Side-chain changes in a minibinder against a bacterial nitroreductase

Target, a bacterial nitroreductase: MSAPKIKPRPRAYDSPWMPKFMKVMGKTHVAVYRATGGLIGRRFHVGSAWLRGVPVCLFTTIGRKSGLPRTMPLLYMRDGERIVVVASQGGLPGHPQWYLNLRANPEVVVQIGRKKRRMRARTADEAERAQLWPRLLKIYADFDNYQRWAGDRVIPVVICEPA

Starting minibinder, 83 residues: DKKKKKIKYAEEIEKLIDELHEIFIEFMDTDPKDKEKREKYYKKFRKNLKKYEKIAKLLNNKAVIEEFDEFLKVFEEFMKEDQ

The site was a largely hydrophobic, helical stretch near the target's N-terminus, running from Trp17 and Phe21 past Thr28 and His29 to a loop bearing Leu39 and Ile40. The binder laid helices 1 and 3 along it, with Tyr52 reaching in from helix 2. All structures and binding effects here came from computation, not measurement. Each variant was made from the best binder so far, called the working design.

1. Asp29Tyr + Glu70Met replaced an aspartate that grazed target Arg11 and a glutamate that lay against target Val24 and formed a salt bridge with Lys27. Compared with the starting design, the pair produced far looser predicted binding. The variant could not be placed reliably on the target. Losing the salt bridge may have mattered, but the two changes were not separated.

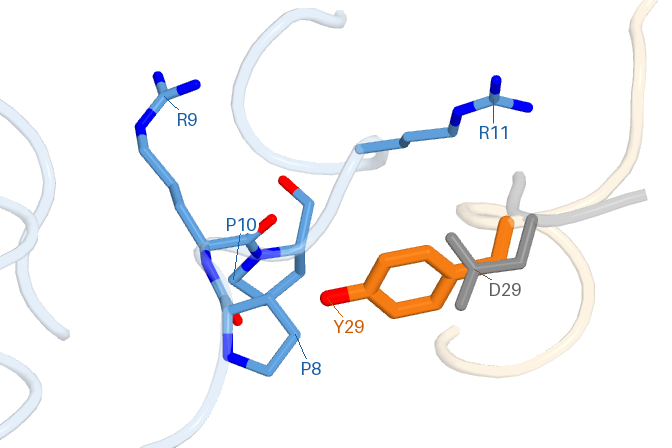
Asp29Tyr laid onto the starting pose near target Pro10 and Arg11, with the old side chain gray, the new one orange and target residues blue. Dashes in these pictures mark polar contacts in a single prediction; the discussion ignores those that don't recur across predictions.

2. Phe78Tyr added a hydroxyl to a helix 3 ring resting on target Trp17 and Phe21. Computationally, this binder bound far less favorably than the working design. The tyrosine kept both partners, so the contacts did not explain the loss; perhaps the hydroxyl was costly to bury among aromatic rings.

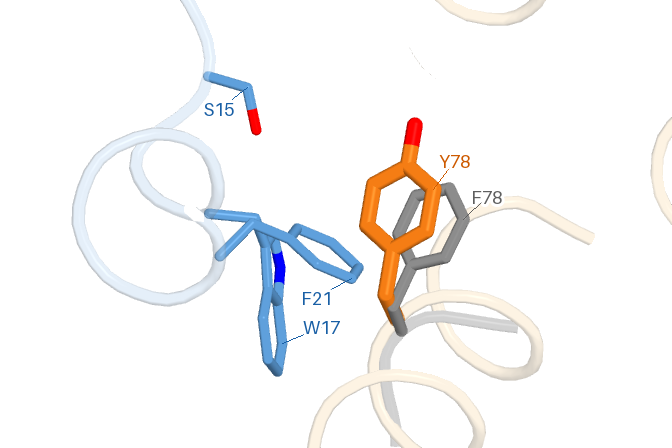
Phe78Tyr beside target Trp17 and Phe21.

3. Glu11Leu + Phe24His altered helix 1, where the glutamate touched target Ile40 and the phenylalanine sat among target Ala12, Met18 and Phe21. Under these changes, predicted affinity fell steeply. Leu11 still met target Ile40, His24 exchanged target Ala12 for Met25, and binder Glu14 lost its hydrogen bond and packing with target His29. A polar ring in a greasy patch was a plausible cause, though it was never tested alone.

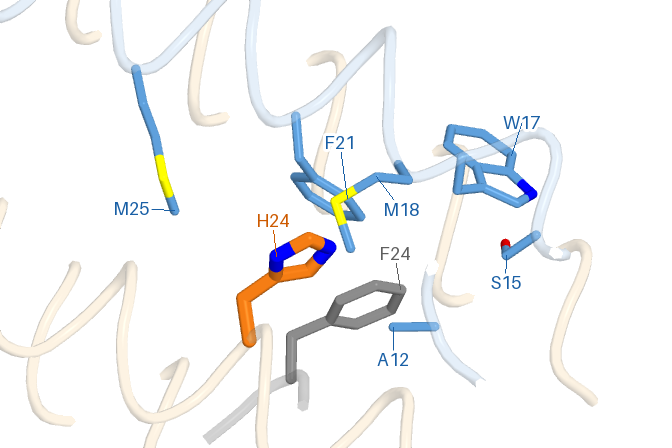
Phe24His among target Ala12, Met18, Phe21 and Met25.

4. Lys3Phe changed a residue at the start of helix 1 that only brushed target Leu39. In the model, this form performed on a par with the working design. The new ring did settle against that leucine, but a contact so near the edge of the site probably added little.

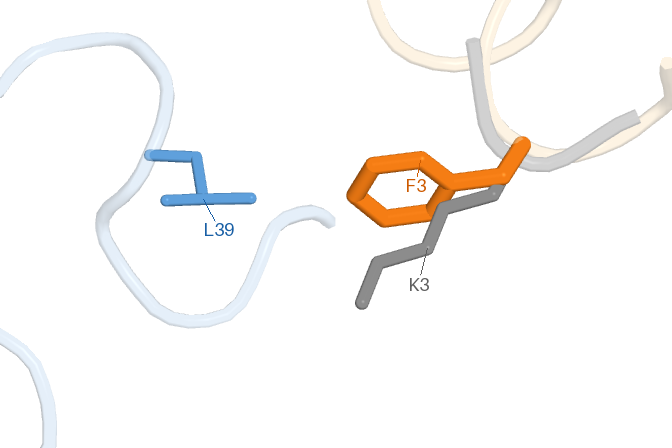
Lys3Phe next to target Leu39.

5. Ile17Thr + Asn61Ser shortened a helix 1 residue lying on target Met25 and Thr28, and a loop residue touching target Ala35. Together they produced looser computed binding than the working design. Thr17 retained only target Met25, and Ser61 scarcely reached the alanine. Both had given up packing, so either could have been responsible.

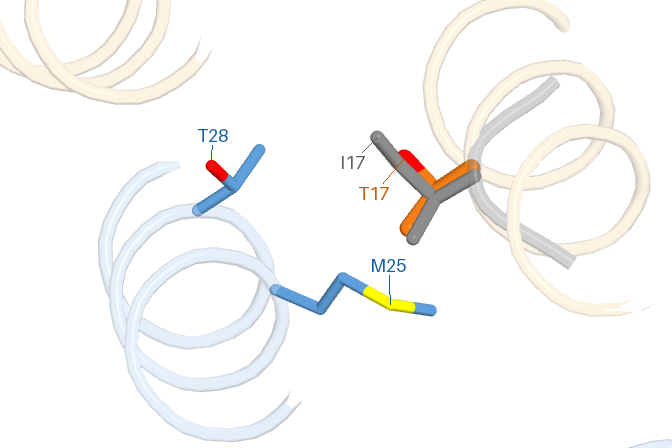
Ile17Thr with target Met25 and Thr28.

6. Ile7Tyr + Val74Leu enlarged a helix 1 residue contacting target Thr36, Leu39 and Ile40, and a helix 3 residue contacting target Trp17 and Phe21. Computationally, the variant bound comparably to the working design. Tyr7 kept the same neighbors and Leu74 added target Lys20 and Val24, while binder Glu14 switched its hydrogen bond from target His29 to the Gly41 backbone. Gains and losses may have cancelled.

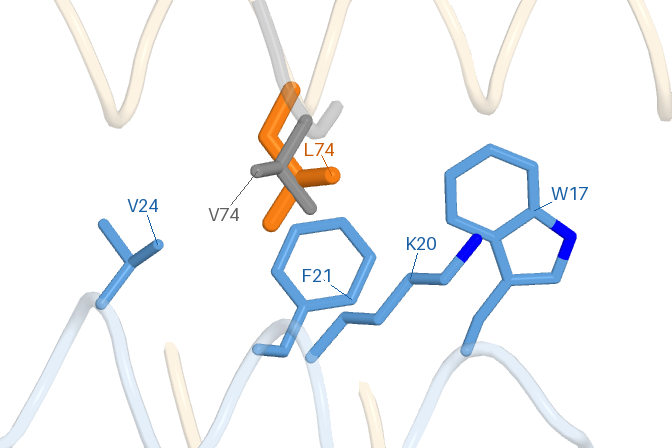
Val74Leu among target Trp17, Lys20, Phe21 and Val24.

7. Glu67Gln removed the charge from a helix 3 side chain lying against target Lys27 and Thr28. Under this change, predicted affinity hardly moved. Glutamine made the same contacts, suggesting that the charge had contributed little despite the nearby lysine.

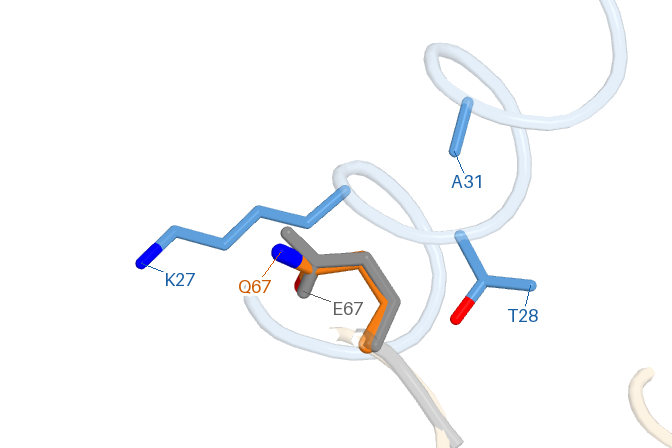
Glu67Gln beside target Lys27 and Thr28.

8. Asp29Gln lengthened and neutralized the helix 1 residue that skimmed target Arg11. This form was predicted to perform about as well as the working design. Gln29 found no lasting partner, although binder His21 and Met28 picked up target Met18 and Ser15, respectively. The aspartate appeared dispensable.

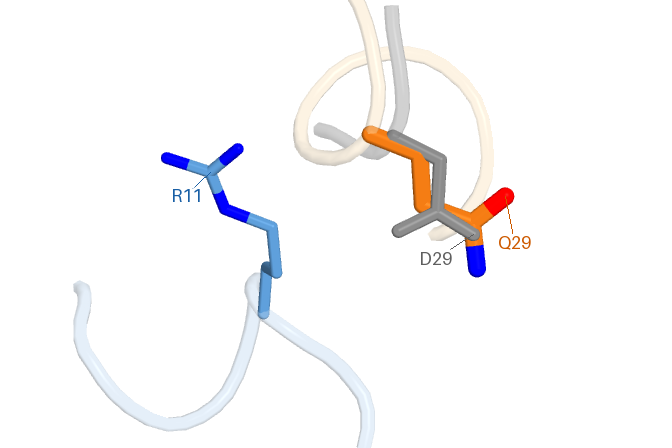
Asp29Gln near target Arg11.

9. Phe75Ile put a branched aliphatic side chain in place of a helix 3 ring touching target Phe21. It produced modelled binding roughly equivalent to the working design's. Isoleucine held that contact, so an aromatic ring seemed unnecessary here. Elsewhere, binder Glu14 gained hydrogen bonds to target His45 and the Gly41 backbone, while binder Ile7 left target Leu39 and Ile40.

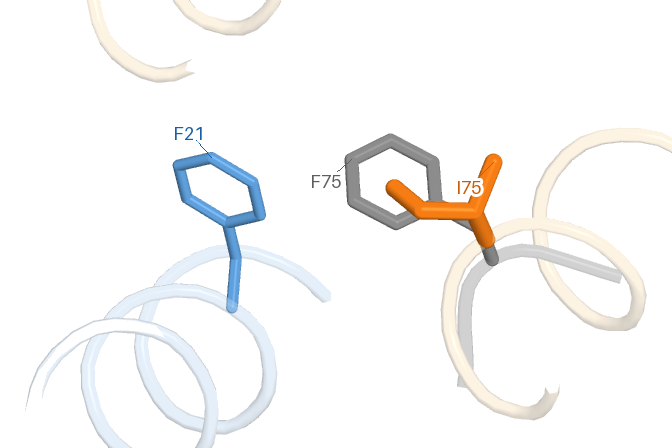
Phe75Ile with target Phe21.

10. Glu14Ser + Asp29Trp replaced the helix 1 glutamate that hydrogen-bonded to target His29 and leaned on Val32, along with the aspartate near target Arg11. Computationally, the variant bound less favorably than the working design. Trp29 lay on target Pro8 and Pro10, but Ser14 made only glancing contact with target Ile40 and Gly41. The new proline packing may have failed to repay the glutamate's lost interactions.

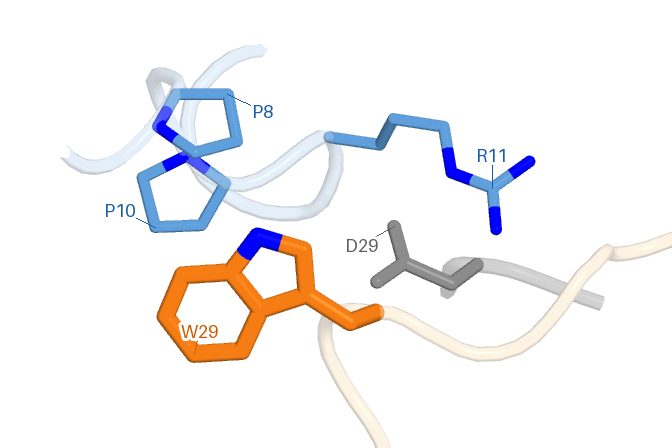
Asp29Trp near target Pro8, Pro10 and Arg11.

11. Glu67Asn put a shorter, neutral side chain where the glutamate met target Lys27 and Thr28. Predicted affinity rose, and this variant became the working design. Asn67 hydrogen-bonded to target Thr28 and touched Val24, although binder Asn61 and Val64 drew away from target Ala31, Val32 and Ala35. Since glutamine had made no real difference, the gain probably came from an amide held at the proper distance, more than from removing the charge.

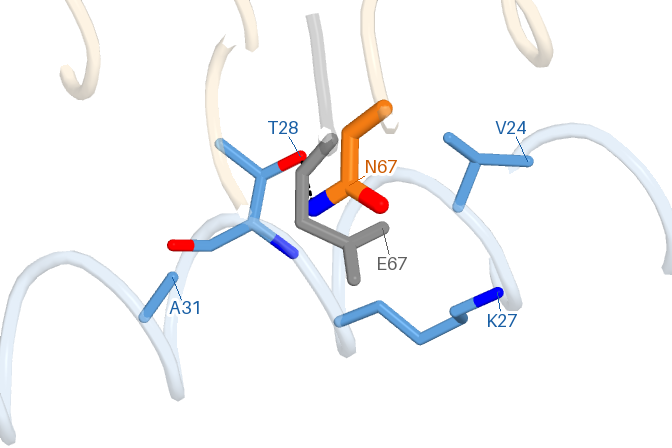
Glu67Asn among target Val24, Lys27 and Thr28.

12. Ala10Gly + Ile17Phe changed two helix 1 residues, the first touching target Ile40 and the second target Met25 and Thr28. In the model, this form performed far worse than the new working design. Gly10 hardly met the target, Phe17 kept the isoleucine's partners, and binder Glu14 came off target His29. Glycine may have weakened the helix, or the larger ring may have wedged it away.

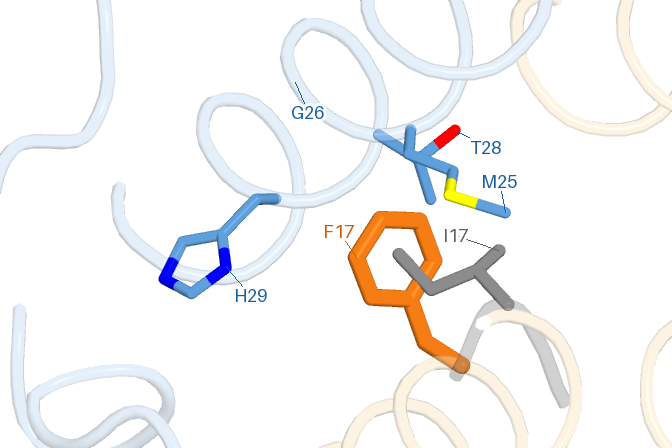
Ile17Phe beside target Met25, Thr28 and His29.

13. Val74Ile added one carbon to a residue that now contacted target Trp17, Lys20 and Phe21. It produced predicted binding about equal to the working design's and was not kept. Isoleucine met the same residues, suggesting that there was room for the extra bulk but little reward for it.

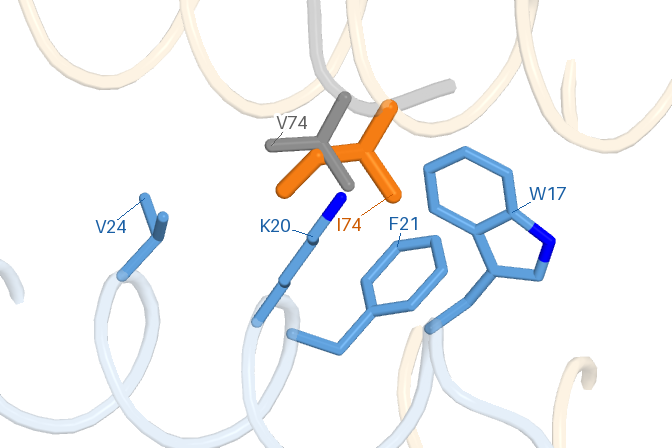
Val74Ile with target Trp17, Lys20 and Phe21.

14. Met28Ile + Tyr52Val replaced a helix 1 methionine resting on target Ala12 and the helix 2 tyrosine that touched and hydrogen-bonded to target Thr28. Computationally, this binder bound much less favorably than the working design. Ile28 kept the alanine, but Val52 had no stable contact, and binder Glu14 again left target His29. Valine was probably too short to reach from helix 2, though Ile28 could have shared the blame.

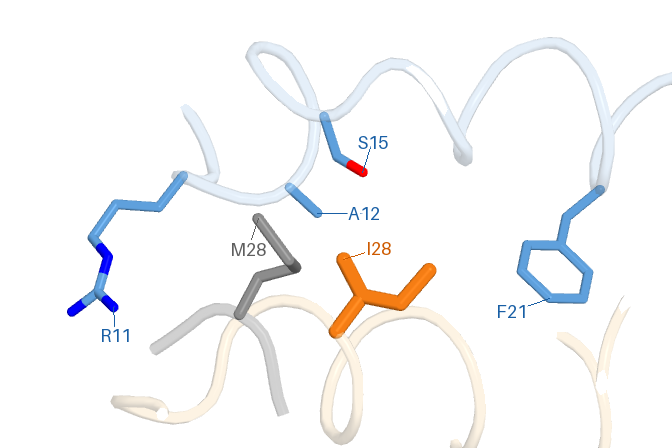
Met28Ile near target Arg11, Ala12 and Ser15.

15. Phe71Met + Phe75Leu removed two helix 3 rings, the first lying on target Val24 and Met25, the second by now only grazing target Phe21. Under these changes, expected affinity stayed about level. Met71 kept both partners and added target Phe21, while Leu75 made no persistent contact. Flexible methionine apparently covered this hydrophobic surface adequately.

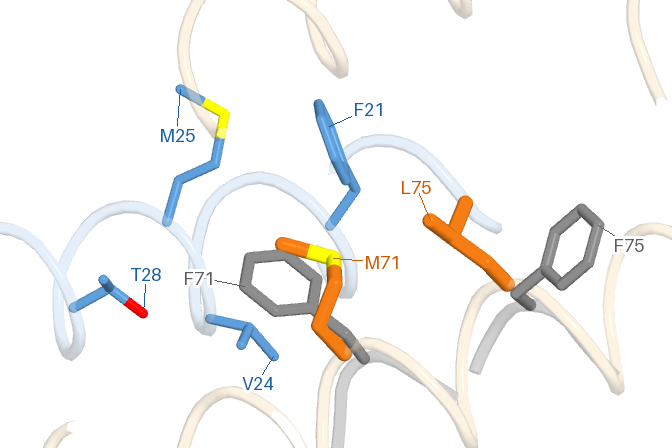
Phe71Met + Phe75Leu with target Phe21, Val24 and Met25.

16. Ile7His + Glu70Asp altered the isoleucine against target Thr36, Leu39 and Ile40, and the glutamate that touched target Val24 and paired with Lys27. This form was predicted to perform on a par with the working design. Both new residues preserved those contacts, including the salt bridge, which probably explained the tolerance.

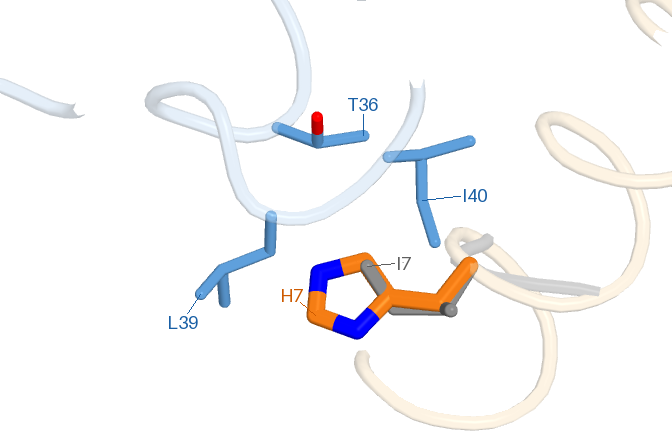
Ile7His beside target Thr36, Leu39 and Ile40.

17. Ala10Tyr + Val74Ile enlarged the alanine touching target Ile40 and the valine against target Trp17, Lys20 and Phe21. The pair produced tighter predicted binding than the working design, and both changes were kept. Tyr10 stretched across target Val32, Ala35 and Thr36, while Ile74 held the valine's contacts. Because Val74Ile alone had been neutral, the tyrosine was the likelier source of the gain, perhaps by covering surface vacated in variant 11.

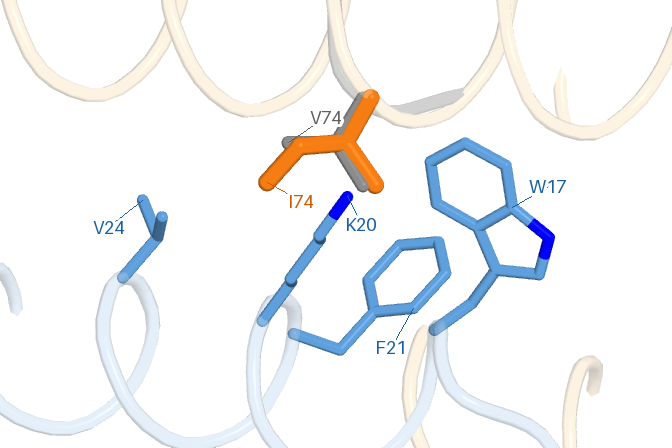
Val74Ile among target Trp17, Lys20, Phe21 and Val24.

The best design overall carried Ala10Tyr + Glu67Asn + Val74Ile. It was predicted to bind better than the start, with a confidently modelled interface.

Final sequence: DKKKKKIKYYEEIEKLIDELHEIFIEFMDTDPKDKEKREKYYKKFRKNLKKYEKIAKLLNNKAVIENFDEFLKIFEEFMKEDQ

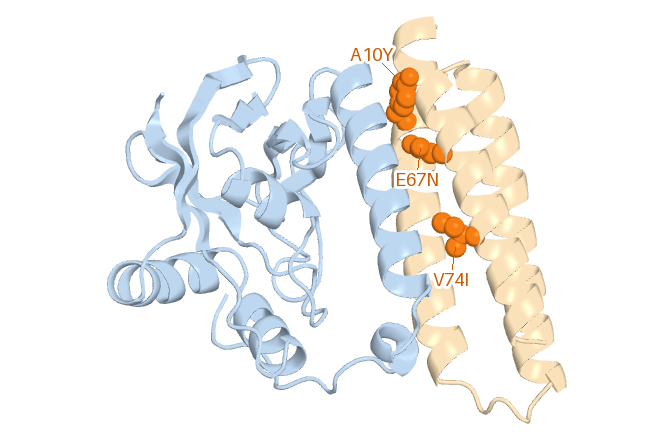
The whole final complex, with the target pale blue, the binder pale orange and the side chains that differ from the start as orange spheres.

For this target, the predictions favored a hydrophobic face over its Trp17, Met18, Phe21, Val24 and Met25, supplied by binder Phe24, Phe71, Ile74 and Phe78. Methionine served at position 71, and valine, leucine or isoleucine at 74. Around target Thr28 they favored binder Ile17, the long reach of Tyr52 and, most clearly, a short amide at 67. Farther along, they favored tyrosine at binder position 10 to cover target Val32, Ala35 and Thr36. The better designs also kept binder Glu14 against target His29 and an acid at 70 opposite target Lys27, whereas binder positions 3, 7 and 75 tolerated the changes tried.

The clearest thing to avoid was a hydroxyl on the binder's Phe78 ring. The predictions also went against variants with histidine at 24, threonine or phenylalanine at 17, glycine at 10, serine at 14, valine at 52 or methionine at 70, though each came with a second change and so remained only a suspect.